# Designing a minibinder against a bacterial DUF1835 protein

A phenylalanine projects from an exposed strand in this site on a bacterial DUF1835 domain-containing protein. The starting design, a 64-residue minibinder, paired its first strand with that target strand and set its two helices alongside.

Target sequence: MIEIVFGESACGSLKIAQTYGKGKYRGSAVSIFMRHEDGSVPSSDEMKKAQLQAQEQERIAWENAIPLGGKSCDVYCFDMALSVGDISDNGIGEQRKNVFKKMLSVCFVEDLDYQVEEKIQKIKTTLSSVIERYVAGEEVRIWYSYNPDELCGMYWLMKQLRPLNCQTTIYLVKLPTWEYGKENTMTSKISWGEVSPSEWGNYITLQEKAEPVFLSACAMKWNQLQNENAPLRAMLNGKLQSVSEDIYDSFILREIAEQPEQFKMAIVIGNVLGKYQLGISDVWISNRIDKMLEDGVLEIIQDAPKGETNYRRILRKRMK

Starting binder sequence: KAKIYTITVEEEDGESELSIQGNSSLNAEEFEDLLDVAQKFLAKVEVEDYDSLTIRDKVRNYFR

Folding the sequences together gives this model.
Amino acid sequence: MIEIVFGESACGSLKIAQTYGKGKYRGSAVSIFMRHEDGSVPSSDEMKKAQLQAQEQERIAWENAIPLGGKSCDVYCFDMALSVGDISDNGIGEQRKNVFKKMLSVCFVEDLDYQVEEKIQKIKTTLSSVIERYVAGEEVRIWYSYNPDELCGMYWLMKQLRPLNCQTTIYLVKLPTWEYGKENTMTSKISWGEVSPSEWGNYITLQEKAEPVFLSACAMKWNQLQNENAPLRAMLNGKLQSVSEDIYDSFILREIAEQPEQFKMAIVIGNVLGKYQLGISDVWISNRIDKMLEDGVLEIIQDAPKGETNYRRILRKRMK
Amino acid sequence: KAKIYTITVEEEDGESELSIQGNSSLNAEEFEDLLDVAQKFLAKVEVEDYDSLTIRDKVRNYFR
């Protein structure tokens, strides 16, 4: 069975999940990163204790996991950011290269054009491999959610597979938007990228066989989104929709209003994503802040250090 | 609550796989600190399959 995911974090997590619950724990290499809620760095003793706890929790999680099985070479990742920007080129042409260039331009990238070409070539190679194995009769499992990038990725992939008219079975695992946690709490995960390796096996019972009509409906939906070719696709009221580029600007402006006169760009981006869980990328928030800079709503008072992301800028409010 | 990220490396069939999972969003300074911790950890466990851009792609989800 080949496994499909639409993000690199989901890909790494799934490949590790394939090793969980397989007999006696053989030891994982584990490290932690920790900050106090107020942003302060923990003491050496706190780090040491947290490290020991993390190693023990990893052992417990591994031993208690529902086994998923499979091989890492059967996992394919389509990290294409299809909720953002121009999709008229079927996600693998010149317009998608331009989207990736804009996304990577927020940080220092040596040989940006080369890195974008490699990303596109990886997607093409991945698609060719998936098509070849699908046509040969290998069953496919697609892990998706209502996260806009994962849902767009699934629609895009179904458009690639539908014309092949194969009898090959496709399975779908849709991540629930909400689920009950322990102690009667409701929890949500934004995407498969937030699913820990020990948790993937818990979701296998949600697997459903995709019918040919579903593939056709997904392909038609992707065609509709391509014809609209909006700057952003967002999940609103349980429906993936083409939206205007400024749909989330009020959240960004609200967060800026809570900042002091001078503030780090990165804090605004992080707070918007953490507080509102909009299902959009950090790059999108960055692009809207750049528009606010262009419009004179904000100004840069200190640029980012060379070789670091533009998110390290210090900005100042310029209220009307 | 504390911001906690767990960096896990597993080896299967001679290949190394990396997962980074956390409980909170990060700002850019925290994100770069996490990348530095991850790179130092990979060097310590002698995993050479990941360059800095590849590590960024695997954790960018948490900068979300």

All structures and outcomes here are model predictions, and experiments might show different effects. Each round made replacements in the best binder so far, called the baseline.

## The helices and the paired strand

Round 1 made K58M in the binder's second helix, where lysine had packed against target Glu8 and formed a salt bridge with it. Following this replacement, the complex showed greatly improved predicted binding, and it became the baseline. Methionine packed against target Glu8 and Ser9 and made a backbone hydrogen bond to Ser9. A close, uncharged fit was probably worth more here than the salt bridge.

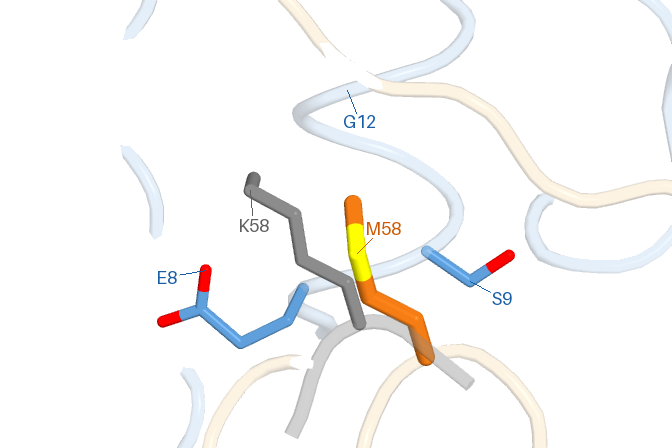
K58M is shown with target Glu8, Ser9 and Gly12, with the old side chain gray, the new one orange and target residues blue. Throughout, dashed lines are the polar contacts of just the one model drawn; a bond that most other predictions lack is treated as absent in the text.

Round 2 examined E10T/L34E/M58H. Binder Glu10 had touched target Ile16 and Ser28, Leu34 had rested on target Phe33, and Met58 held its new contacts. Predicted binding was sharply diminished, so the baseline stood. Threonine lost the hydrogen bond to Ser28, glutamate put a charge against the Phe33 ring, and histidine kept only the packing on Ser9. Any of these could have contributed.

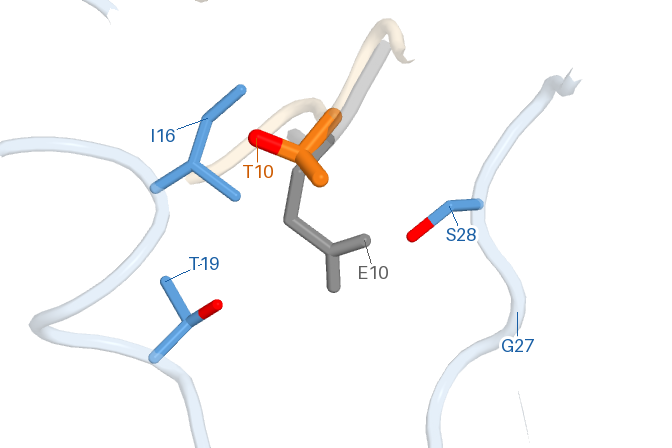
E10T is shown with target Ile16, Thr19, Gly27 and Ser28.

Round 3 tried L34F alone, replacing the first-helix leucine that lay against target Phe33. Predicted affinity worsened, and leucine stayed. The new ring still touched Phe33, but binder Ile7 and Thr8 lost their packing on target Ser31 and Ile16. The larger side chain may have disturbed the seating of the paired strand.

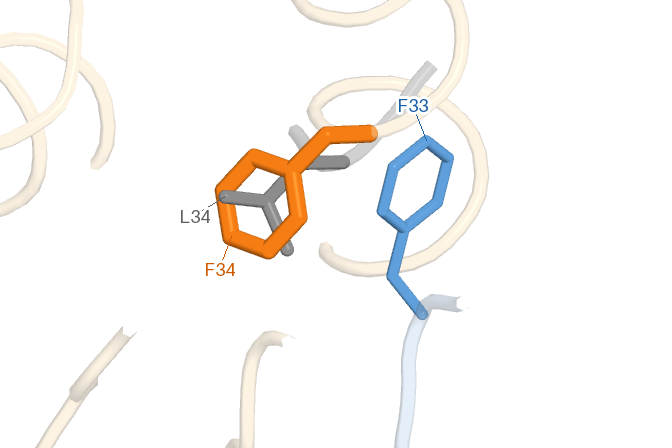
L34F is shown with target Phe33.

Round 4 introduced Y5F in the first strand, where tyrosine had both packed against target Phe33 and hydrogen-bonded to it through the backbone. The complex then showed improved predicted binding, and the replacement was kept. Phenylalanine preserved both interactions, so the contacts offered no clear explanation. Perhaps the tyrosine hydroxyl had been costly to bury.

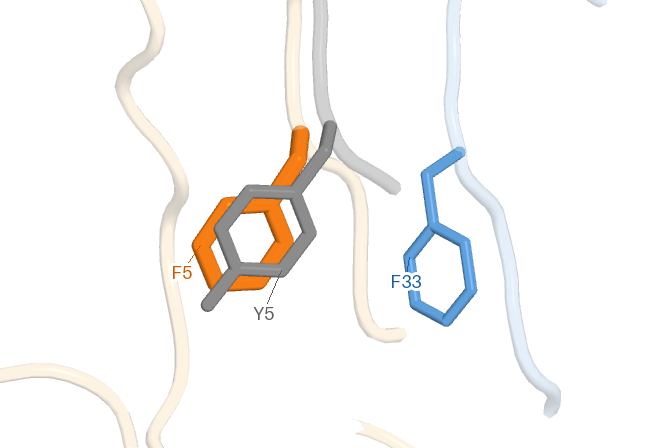
Y5F is shown with target Phe33.

## The tail and the flanks of the site

Round 5 examined F63N in the binder's tail, where phenylalanine had covered target Ile269, Gly270, Asp282 and Tyr311. Modelled binding was diminished, and the baseline was retained. Asparagine hydrogen-bonded to Asp282 but gave up the packing. This patch seemed to need the broad nonpolar surface of a ring more than a polar partner.

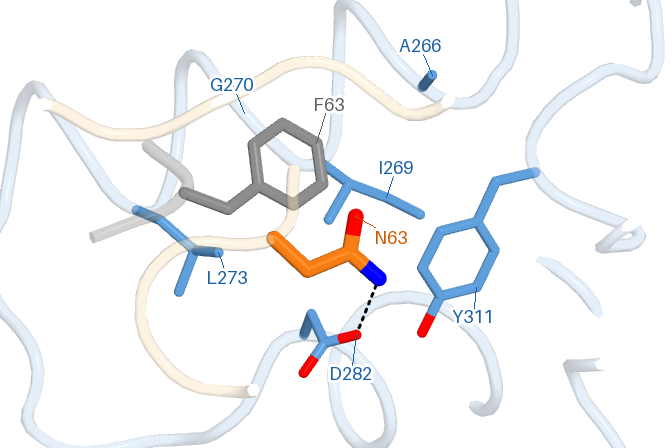
F63N is shown with target Ala266, Ile269, Gly270, Leu273, Asp282 and Tyr311.

Round 6 combined E17L/A28Y/V37Y. Binder Glu17, in the second strand, had touched target Lys15 and Ile16, while Ala28 and Val37, in the first helix, had touched target Ala266 and Phe33, respectively. Predicted affinity improved, and all three entered the baseline.

Leu17 added contact with target Ser72. Tyr28 extended its packing to target Tyr311 and Arg312 and hydrogen-bonded to Thr309. Tyr37 lay along target Ser31, Ile32 and Phe33, hydrogen-bonding to Ser31 and the Ile32 backbone. Tyrosine's pairing of a broad ring with a hydroxyl plausibly suited both spots, but no single replacement could be credited.

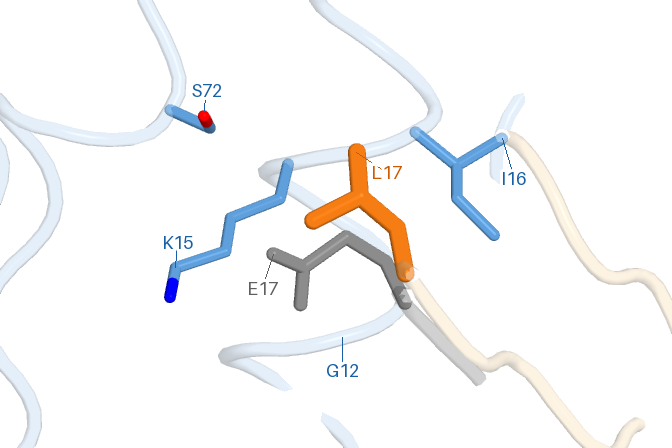
E17L is shown with target Gly12, Lys15, Ile16 and Ser72.

Round 7 made L17I/T54N/R64K. Binder Leu17 had touched target Lys15, Ile16 and Ser72, and Thr54 had only grazed target Glu8. The terminal Arg64 had packed against target Ile190, Leu273 and Gly274 and formed a salt bridge with Glu194. Following these replacements, predicted binding was essentially unchanged, and none was kept. Isoleucine traded Ser72 for Gly12, asparagine made no lasting contact, and lysine lost Ile190 and the salt bridge. A new hydrogen bond from binder Asn61 to Glu194 may have compensated.

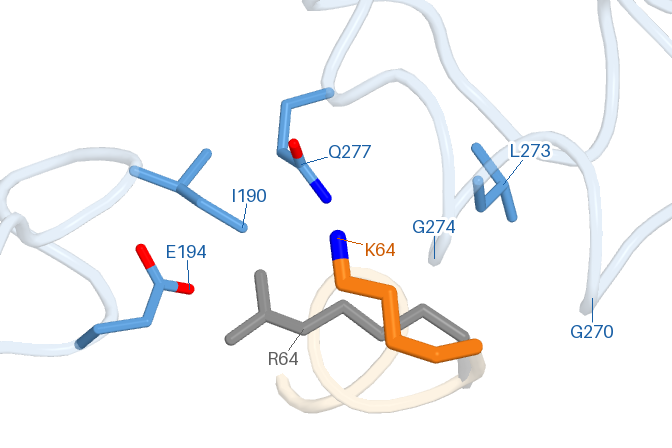
R64K is shown with target Ile190, Glu194, Gly270, Leu273, Gly274 and Gln277.

## The hairpin and the second helix

Round 8 examined Q21I in the second strand, where glutamine had touched target Ser196 and hydrogen-bonded to the backbone of Gly193. Computed binding was largely unaffected, so glutamine stayed. Isoleucine packed along target Glu194, Val195 and Ser196, apparently exchanging a polar contact for packing of similar value.

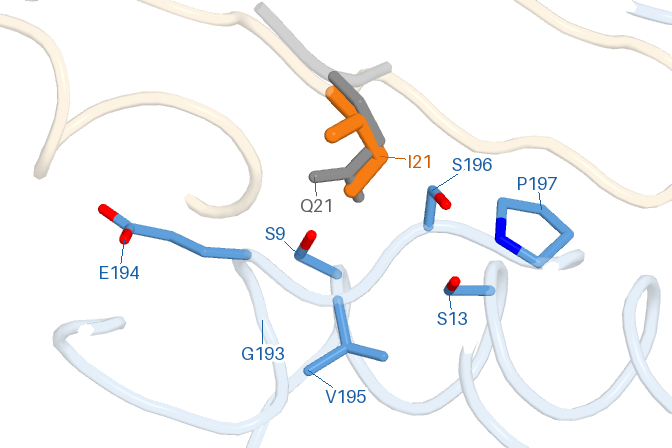
Q21I is shown with target Ser9, Ser13 and Gly193 through Pro197.

Round 9 tried E10V in the first strand. In this baseline, glutamate had packed against target Ile16 and Ser28, hydrogen-bonded to Ser28 and formed a salt bridge with Arg26. Predicted affinity was maintained, and the baseline did not change. Valine kept only Ile16, suggesting that the polar contacts added little, perhaps because water competed for them. This also made the other replacements in round 2 the likelier causes of that loss.

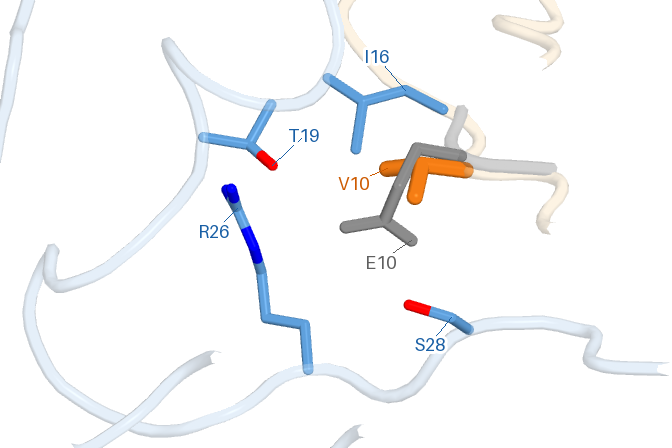
E10V is shown with target Ile16, Thr19, Arg26 and Ser28.

Round 10 made L53F in the second helix, where leucine had rested on target Leu104 and Val109. With this replacement the complex showed about the same predicted binding, and leucine was retained. Phenylalanine touched only Leu104, so the extra bulk seemed to find no further surface to cover.

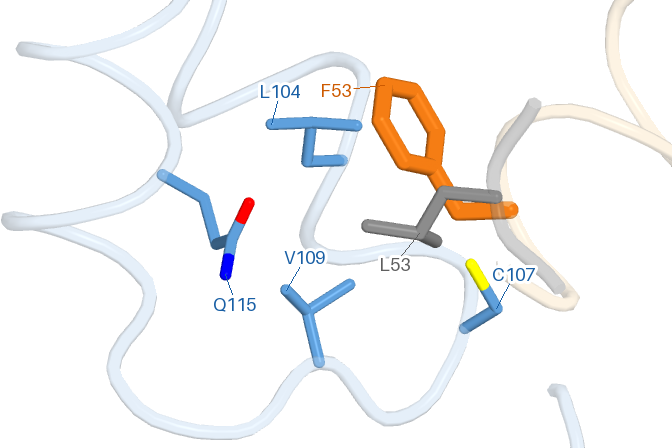
L53F is shown with target Leu104, Cys107, Val109 and Gln115.

## The strands, first helix and tail

Round 11 examined L18Y/L34K/F63M. Binder Leu18 had brushed target Gly12, Ser13 and Ile16, Leu34 had lain against target Phe33, and Phe63 had covered the patch around target Ile269 and Tyr311. Predicted binding was greatly diminished, and the set was discarded. Tyrosine remained marginal, lysine brought a charge beside Phe33, and methionine left the patch for target Leu273. The latter two changes echoed earlier losses at those positions, though their shares could not be separated.

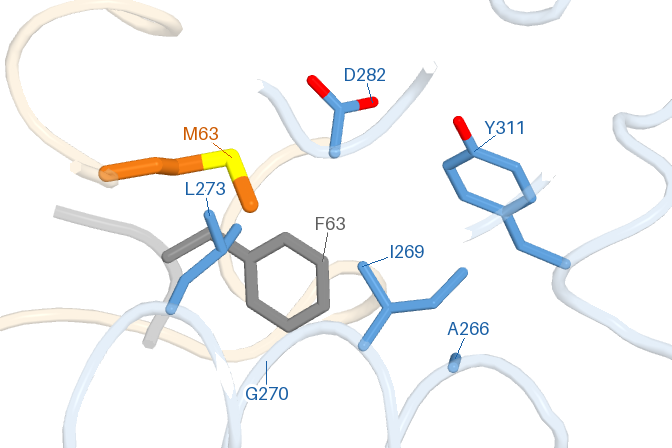
F63M is shown with target Ala266, Ile269, Gly270, Leu273, Asp282 and Tyr311.

Round 12 tried E15L in the second strand, removing a glutamate that had formed a salt bridge with target Lys15 and a hydrogen bond with Ser72. Modelled affinity held steady, and the baseline stood. Leucine made no persistent target contact, but binder Glu12 took up hydrogen bonding to Ser72, which may have offset the loss.

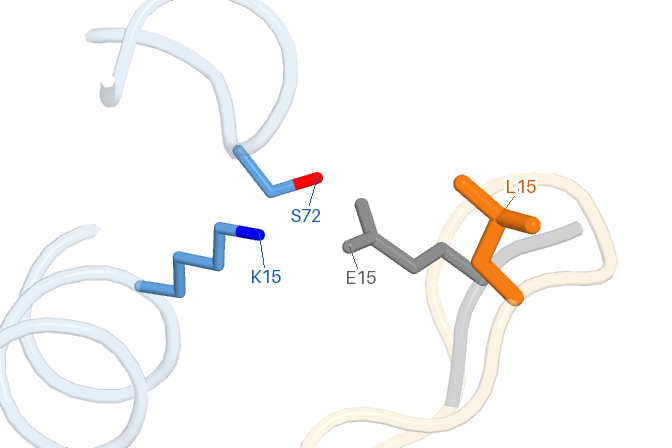
E15L is shown with target Lys15 and Ser72.

Round 13 made L17Q, replacing the leucine that lay against target Lys15, Ile16 and Ser72. Afterward, the complex showed little change in predicted binding, so leucine stayed. Glutamine still packed on Lys15 and Ile16, although binder Glu15 lost its polar contacts. Position 17 thus appeared tolerant, hinting that the gain in round 6 owed more to one or both tyrosines.

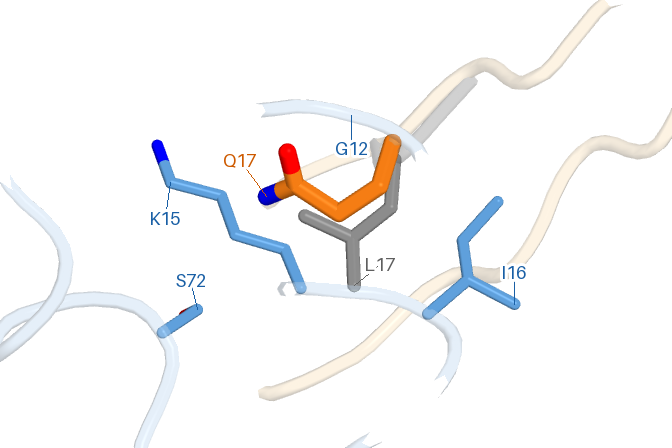
L17Q is shown with target Gly12, Lys15, Ile16 and Ser72.

Round 14 examined E11D/E30K/L34V. Binder Glu11 had only skimmed target Arg26, and Glu30 had lightly touched target Phe33, Arg35 and Gly39, while Leu34 had packed on Phe33. Computed binding was sharply diminished, and none was carried forward. Asp11 and Lys30 made only faint contact, Val34 still reached Phe33, and binder Tyr28 lost target Ala266 and Thr309. Valine is shorter than leucine and less suited to a helix, while lysine near Arg35 could be repelled, so either might have shifted the first helix.

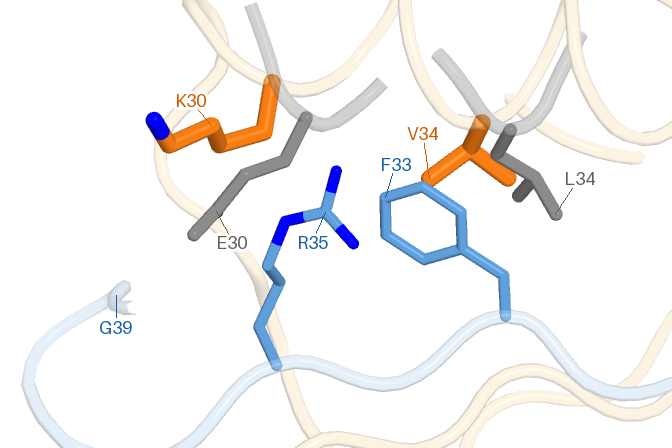
E30K/L34V is shown with target Phe33, Arg35 and Gly39.

Round 15 tried I7M in the first strand, where isoleucine had been backbone-paired with target Ser31. Predicted affinity was maintained, and isoleucine was kept. Methionine preserved the pairing, as might be expected for a hydrogen bond that does not involve the side chain.

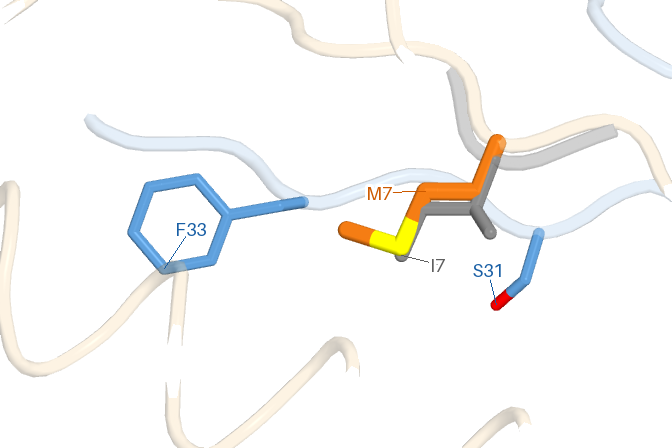
I7M is shown with target Ser31 and Phe33.

## The whole interface

The best design was the baseline from round 6, carrying Y5F/E17L/A28Y/V37Y/K58M. Its predicted binding was far better than that of the start, and its interface was modelled with confidence.

Final binder sequence: KAKIFTITVEEEDGESLLSIQGNSSLNYEEFEDLLDYAQKFLAKVEVEDYDSLTIRDMVRNYFR

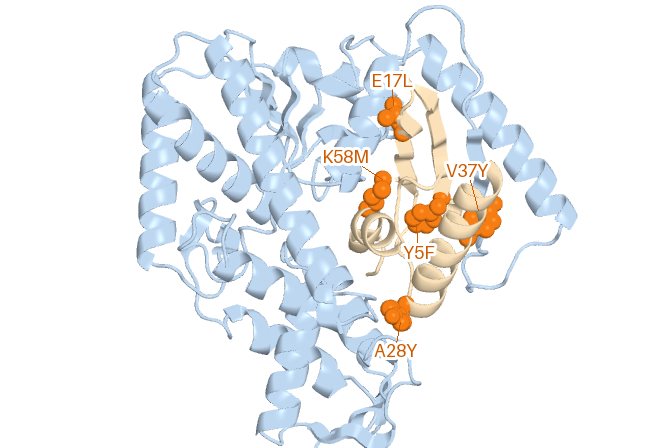
The final complex is shown with the target pale blue, the binder pale orange and side chains that differ from the start as orange spheres.

The predictions favored a binder strand paired through positions 3, 5, 7 and 9 with target Arg35, Phe33, Ser31 and Ala29. Around target Phe33, they preferred phenylalanine to tyrosine at binder position 5 and leucine at 34. Every design that changed Leu34 fared worse, although only phenylalanine was tested there alone.

Elsewhere on the binder, the models favored methionine at 58 against target Glu8 and Ser9, and an aromatic ring at 63 over target Ile269 and Tyr311. Tyrosines at 28 and 37 supplied both packing and hydrogen bonds, though their support came from a combined change. Binder positions 7, 10, 15, 17, 21 and 53 tolerated substitution without predicted gain.

The predictions argued against extra bulk at binder position 34, a small polar residue at 63 and, less certainly, charge at 34. Overall, they favored well-fitted nonpolar packing around the paired strand, while several outlying salt bridges appeared dispensable.